Designing a minibinder against glycine cleavage system protein H

A surface that mixes hydrophobic side chains with glutamates poses a chemical problem: a binder has to cover the nonpolar patches without stranding the charges beside them. This site on glycine cleavage system protein H from Oceanobacillus halophilus was such a surface. All structures, and all verdicts on whether binding rose, fell or held steady, came from computation rather than measurement.

Target sequence: MKLDWRGCMVRDNWKVTGDGLWIAKTMKGCRIGFTPKVVAKMGNIRFMELLTIGEIEEGEPLLIVETLKAVHEISVPISGEIVSINKKVFESPELLTDQAWIIQMTNVKDMEYQKLPDYKQVEWQIG

Starting minibinder, 93 residues: EEEEEETEEDIKNFQAKRQRRILKNGSISDLFLKRLLKYFFKRFGVPKEEEKEIMSAKNVREAMKTFLRKYPPKFKKKKHKFLFFVLLEVLEE

Backbone model:
């Protein structure tokens, strides 16, 4: 994994889900965030709440996000163990960008990760 | 490149503090509480008839209180997956 001068990940081996999440493999596991399209679609986020921590299976509810428009339930895209959250994002969700990771997971199975579609170059166009 | 190493307890404490502030400020919407309650019904395997009874409350805050009072031991046993201890305390006040 490559990092730029700010510590932001280079997206060479990132994955994406149909729900609009990006997943970046790390030395410890993976980090998950929202793609630019989802960030733009949701608009202003009033707050979001993590529904679980620790062990989780793919497809289980991960987050509830309240925007001015609606409340969204986000399912986890991959099985593993949730071990870290980006506290800045949870404290100030209105500052969320596609550059921000939201959660970090360990014990992710490589086969599950490799099955996910590769991240497209479209993310750099929003920059 | 800084790494964050957190314990599950650190994350739970962060969530509890944040949840307490949000609930105390009255900024959490009835829509969000309703969605969260429906998630709890599914997670705890609440029978549909009991869901109906709980949702017959005067408002979603009372429905949530009723649910949390009935299932508090599961919060303790599921601390790895559910970090909602503060909801009952704040809503009871």
């Amino acid at each position: 994994m490559k990092l730029d001068w700010r510590g932001c990940m280079v997206r060479d081996n990132w994955k994406v889900t149909g729900d609009g999440l990006w997943i970046a493999k790390t030395m410890k596991g993976c980090r998950i965030g929202f793609t630019p399209k989802v960030v733009a679609k949701m608009g202003n986020i009033r707050f979001m709440e993590l529904l679980t921590i620790g062990e989780i299976e793919e497809g289980e509810p991960l987050l509830i996000v309240e925007t001015l428009k609606a409340v969204h339930e986000i399912s986890v895209p991959i099985s593993g163990e949730i071990v870290s959250i980006n506290k800045k994002v949870f404290e100030s969700p209105e500052l969320l960008t596609d550059q921000a990771w939201i959660i970090q997971m360990t014990n992710v199975k490589d086969m599950e990760y490799q099955k996910l579609p590769d991240y497209k170059q479209v993310e750099w166009q929003i920059g | 490149e800084e790494e964050e190493e957190e314990t599950e307890e650190d994350i739970k404490n962060f969530q509890a503090k944040r949840q307490r502030r949000i609930l105390k400020n009255g900024s959490i919407s009835d829509l969000f509480l309703k969605r969260l309650l429906k998630y709890f019904f599914k997670r705890f395997g609440v029978p549909k008839e009991e869901e109906k009874e709980i949702m017959s409350a005067k408002n979603v805050r009372e429905a949530m209180k009723t649910f949390l009072r009935k299932y508090p031991p599961k919060f303790k046993k599921k601390k790895h997956k559910f970090l909602f201890f503060v909801l009952l305390e704040v809503l009871e006040e």

The binder's first helix lay against target I53, I85 and F90, and its second against target L51, I64 and V71. Each candidate was made from, and compared with, the best design so far, called the incumbent. Residues belong to the binder unless identified as the target's.

1. F14L/S27P/F32Q altered a backbone hydrogen-bonding site and two aromatic residues. S27 had bonded to target R46, F14 had touched target I85, K87, F90 and E91, and F32 had touched target F47, I64, E66 and V71. The candidate was a far poorer predicted binder and was discarded. It could not be placed reliably on the target. Lost aromatic packing was a plausible cause, although the proline could also have contributed.

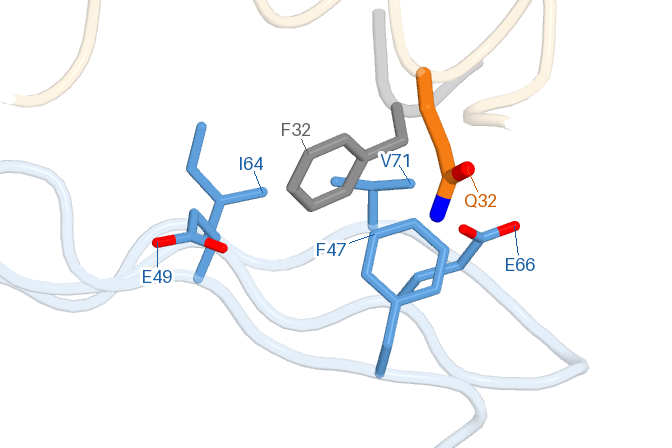
F32Q beside target F47, I64, E66 and V71, with the variant laid onto the earlier pose (old side chain gray, new orange, target residues blue). Only one of the repeated predictions is pictured each time, with dashes for its possible hydrogen bonds; the text follows the consensus of the predictions, so the two can differ.

2. R43Q replaced a second-helix arginine that had no persistent target contact. This gave a better predicted binder, the new incumbent. Q43 only grazed target P61, while L83 gained contact with target L51. The benefit may have been indirect, as the glutamine's own contact explained little.

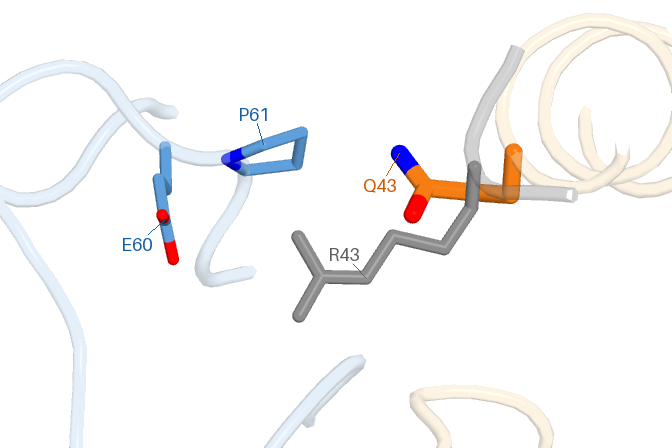
R43Q near target E60 and P61.

3. L36R put a charge where leucine had brushed target L51 and I64. The result was a far poorer predicted binder, and L36 stayed. No dependable pose emerged, so contacts offered no explanation; arginine was apparently hard to accommodate among these particular neighbors.

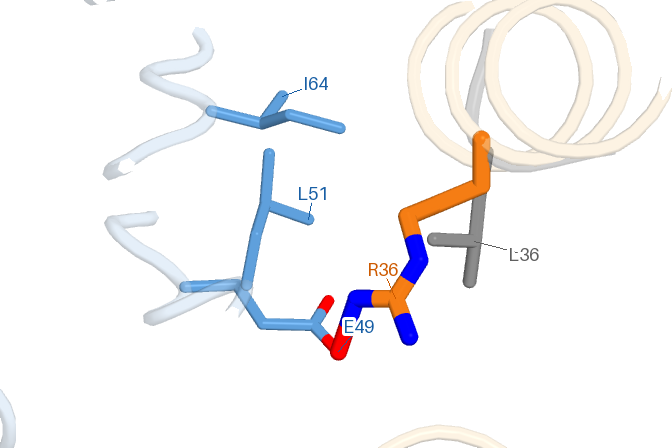
L36R with target E49, L51 and I64.

4. In K12M/I28V/R35W, the original residues had rested on target I53, on F47, and on I64 and V71, respectively. A far poorer predicted binder resulted, and it was dropped. M12 kept its contact and W35 spread to target L51 and E73, but V28 and I22 both lost target F47. Uncovering that ring may have outweighed the tryptophan's wider reach.

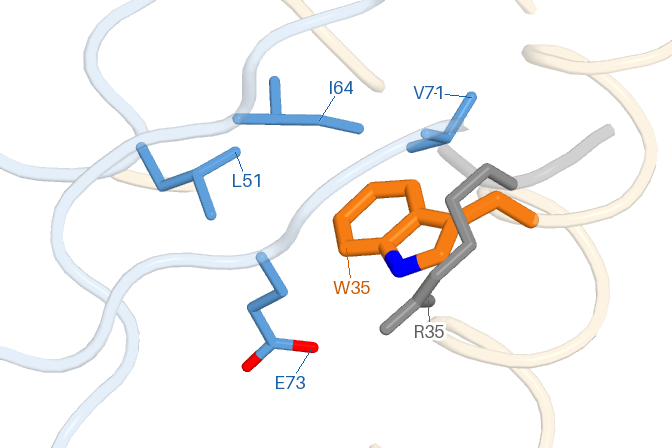
R35W with target L51, I64, V71 and E73.

5. Q19S/L36R/L87Y changed a glutamine that skimmed target E49, the leucine near target L51 and I64, and a leucine with no steady contact. The candidate was a better predicted binder and became the incumbent. S19 and Y87 hydrogen-bonded to target E49, while R36 formed a salt bridge with it and lay along target L51 and I64. Q15 and R18 gave up their bonds to that glutamate. Since L36R alone had fared badly, the arginine probably depended on one or both accompanying substitutions.

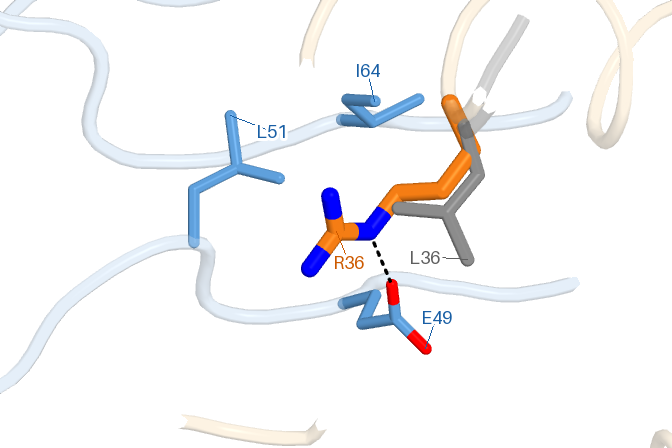
L36R with target E49, L51 and I64.

6. E8L/K12R/I22A/M55L came next. E8 and K12 had touched target I53, with E8 also near the negative charge of target E81; I22 had touched target F47, and M55 had no lasting contact. This was a better predicted binder, and all four substitutions were retained. L8 covered target I53 and G54, R12 scarcely reached target I53, A22 still met target F47, and L55 remained off the interface. Trading charge repulsion for nonpolar contact at position 8 was a likely benefit, though it was not isolated.

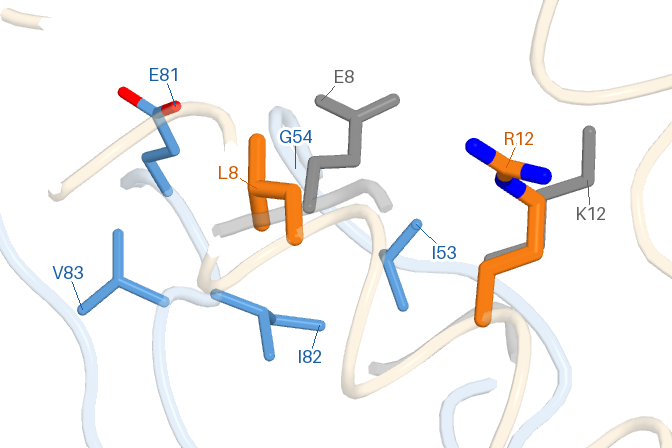
E8L and K12R near target I53, G54 and E81.

7. E4G/F32Y/R36S/K79L involved the non-contacting E4, F32 in its largely hydrophobic patch, and the salt bridges from R36 to target E49 and K79 to target E60. The incumbent remained, as this was a far poorer predicted binder. Y32 added a hydrogen bond to target E49 and L79 lay along target residues 50–53, but both salt bridges vanished and F82 lost target L50 and L51. The new contacts seemingly could not repay those losses.

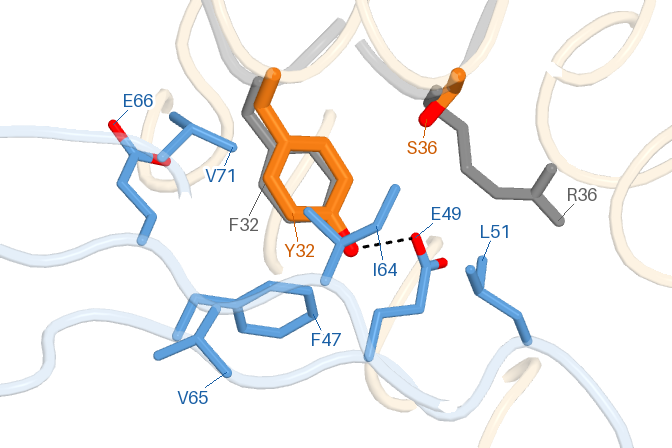
F32Y and R36S with target F47, E49, L51, I64, E66 and V71.

8. R35H/R36E/Y39H recast the face of the second helix. R35 had packed against target I64 and V71 and bonded to the latter's backbone, R36 had paired with target E49, and Y39 had covered target L51 and P61. This candidate proved a far poorer predicted binder and was set aside. The histidines kept only target V71 and L51, respectively, and E36 faced target E49. Turning attraction into repulsion probably compounded the reduced packing.

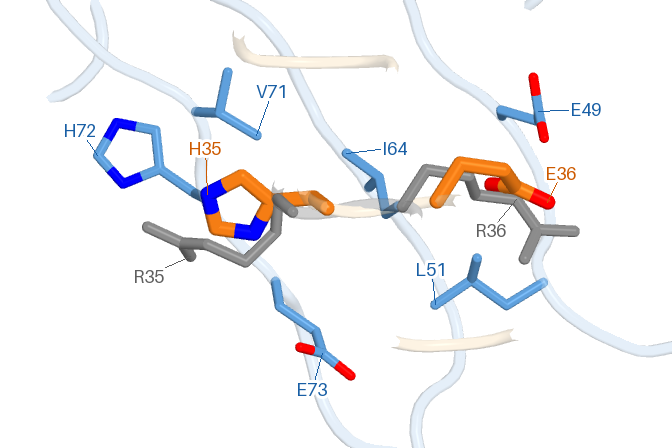
R35H and R36E with target E49, L51, I64 and V71.

9. E4N/F14W/Q15N changed the non-contacting E4, the ring beside target I85 and F90, and a glutamine touching target E49 and L50. It yielded a poorer predicted binder and was not kept. W14 preserved the ring's contacts and hydrogen-bonded to target E91, while N15 held target L50 but lost E49. I11 and R18 also lost some packing, perhaps because the larger ring disturbed its neighbors.

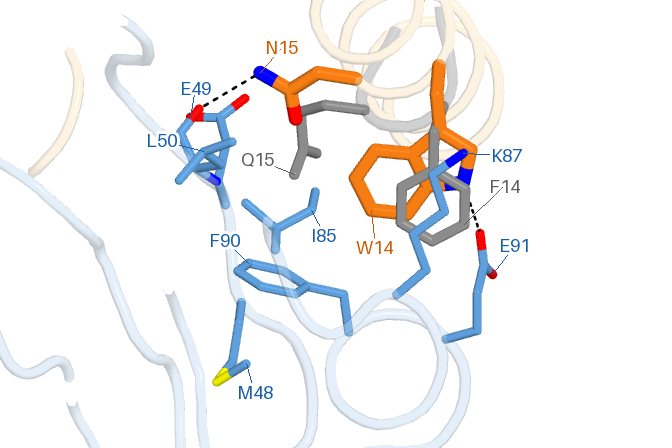
F14W and Q15N with target E49, L50, I85, F90 and E91.

10. Q15R/L31F/Y87R replaced Q15 beside target E49 and L50, L31 on target V71, and Y87, a hydrogen-bond donor to target E49. The outcome was a far poorer predicted binder, which was rejected. F31 still touched target V71, and both R15 and R18 formed salt bridges with target E49. However, the pose shifted, R87 made no stable contact, and S19 lost its bond. The arrangement around the glutamate appeared to matter more than added positive charge.

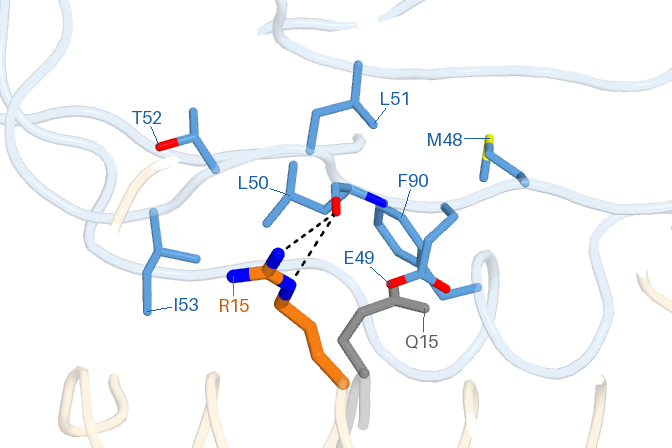
Q15R near target E49, L50 and L51.

11. In E1N/Y39D/Q43K, only Y39 had previously made steady contacts, with target L51 and P61. A better predicted binder emerged and took over as incumbent. N1 grazed target R31, and K43 hydrogen-bonded to the backbone of target L51. D39 still touched target L51 but sat near the like charge of target E73. The lysine's bond may have offset that drawback, but no substitution was tested alone.

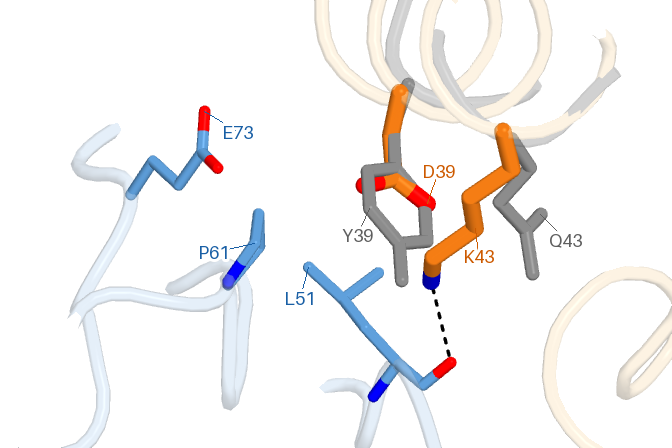
Y39D and Q43K with target L51, P61 and E73.

12. E3D/R18L/I28L shortened E3, which had paired with target R31 and touched W101, and replaced two residues touching target F47. R18 had also packed against target F90 and bonded to the backbone of target M48 and F90. Being a poorer predicted binder, the candidate was discarded. D3 lost its contacts, L28 kept its own, and L18 retained packing without hydrogen bonds. Position 18 may have preferred a polar group, although R35 and R36 also lost some packing.

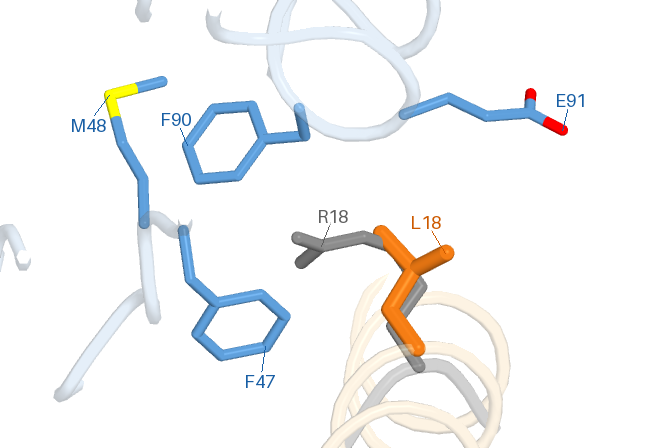
R18L with target F47, M48, F90 and E91.

13. F14W/R36N/K42L/K79R altered the ring beside target F90, the salt bridges from R36 to target E49 and K79 to target E60, and a lysine that brushed target P61. It was a far poorer predicted binder and went no further. R79 kept its bridge and added hydrogen bonds, W14 again bonded to target E91, and L42 made no steady contact. N36 bonded to target E49 but left target L51 and I64. Losing arginine's charge and reach was a likely cost, as was I11's loss of target V83 and S84.

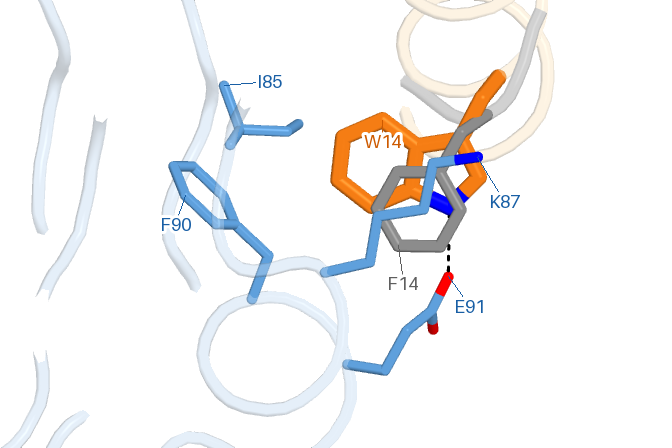
F14W with target I85, K87, F90 and E91.

14. E6M/L8K/R18Q/I28L replaced E6, paired with target K87; L8, on target I53 and G54; R18, bonded to the target backbone; and I28, on target F47. The candidate was about equally good as a predicted binder, so the incumbent stood. M6 packed against target S84, I85 and K87 and made a backbone hydrogen bond with target V83. K8 kept only target G54, Q18 made glancing contacts, and L28 held target F47. Gains and losses may have canceled, and R18 was evidently not indispensable.

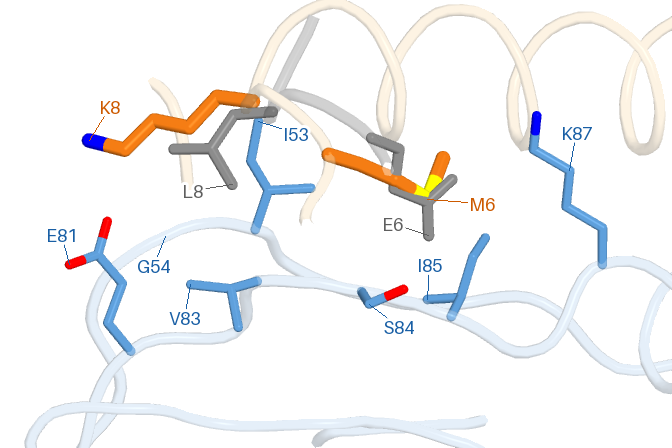
E6M and L8K with target I53, G54, V83, S84, I85 and K87.

15. L31A/R35L/F82K changed two residues touching target V71 and a loop phenylalanine lying across target residues 50–53. This made a poorer predicted binder, which was not adopted. A31 still reached target V71, L35 kept only target I64, and K82 had no persistent contact. Losing the aromatic cover and R35's backbone bond could each have contributed.

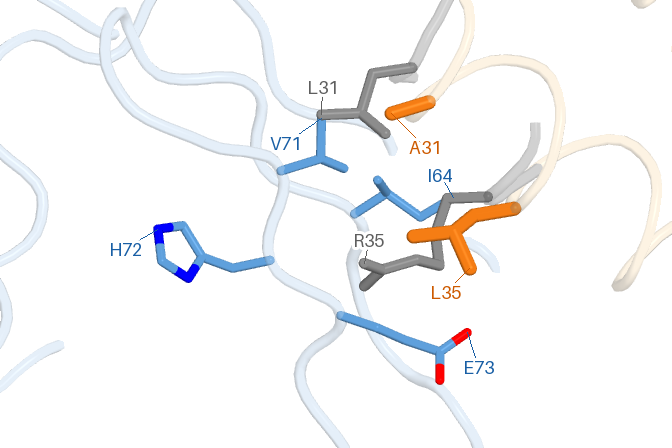
R35L and L31A near target I64 and V71.

16. E3D, alone this time, shortened the glutamate touching target R31 and W101. Predicted binding was essentially unchanged, and the incumbent kept E3. D3 lost both contacts, suggesting that they contributed little and that the decline in candidate 12 owed more to its other substitutions.

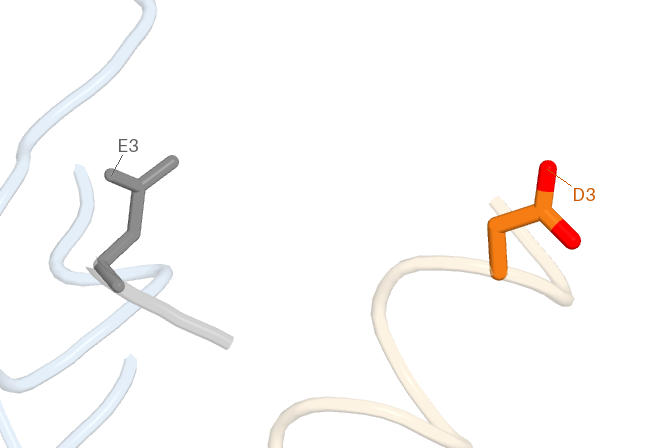
E3D, with the old binder laid onto the new pose and no target residue near enough to draw.

The best design was candidate 11, which also carried the changes from candidates 2, 5 and 6, with position 43 ending as lysine. It was a far better predicted binder than the start, and its interface was modelled with confidence.

Its sequence: NEEEEETLEDIRNFQAKRSRRALKNGSISDLFLKRRLKDFFKKFGVPKEEEKEILSAKNVREAMKTFLRKYPPKFKKKKHKFLFFVYLEVLEE

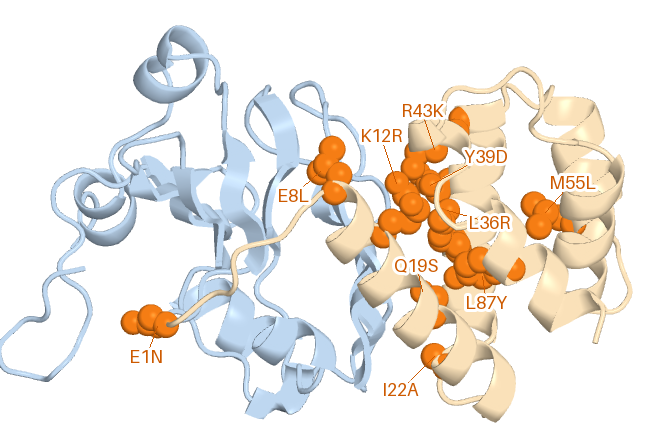
The final complex, with the target pale blue, the binder pale orange, and side chains that differ from the start as orange spheres.

The predictions favored nonpolar cover for the target's hydrophobic patches: L8 and I11 on target I53, F14 on target I85 and F90, I28 and F32 on target F47, and F82 on target residues 50–53. For target E49 they favored S19, R36 and Y87 as a set, with neutral hydrogen-bond donors flanking an arginine whose long chain also covered target L51 and I64. Long basic side chains at positions 35, 43 and 79 reached the target's backbone or its E60, whereas the salt bridge from position 3 appeared dispensable.

The predictions disfavored arginine at 36 without its partners and, once that set was in place, designs with a short or acidic residue there. Designs with tryptophan at 14, a replacement for F32, or a replacement for R35 also fared worse. These changes at 14, 32 and 35 always came with others, so they were cautions rather than established rules.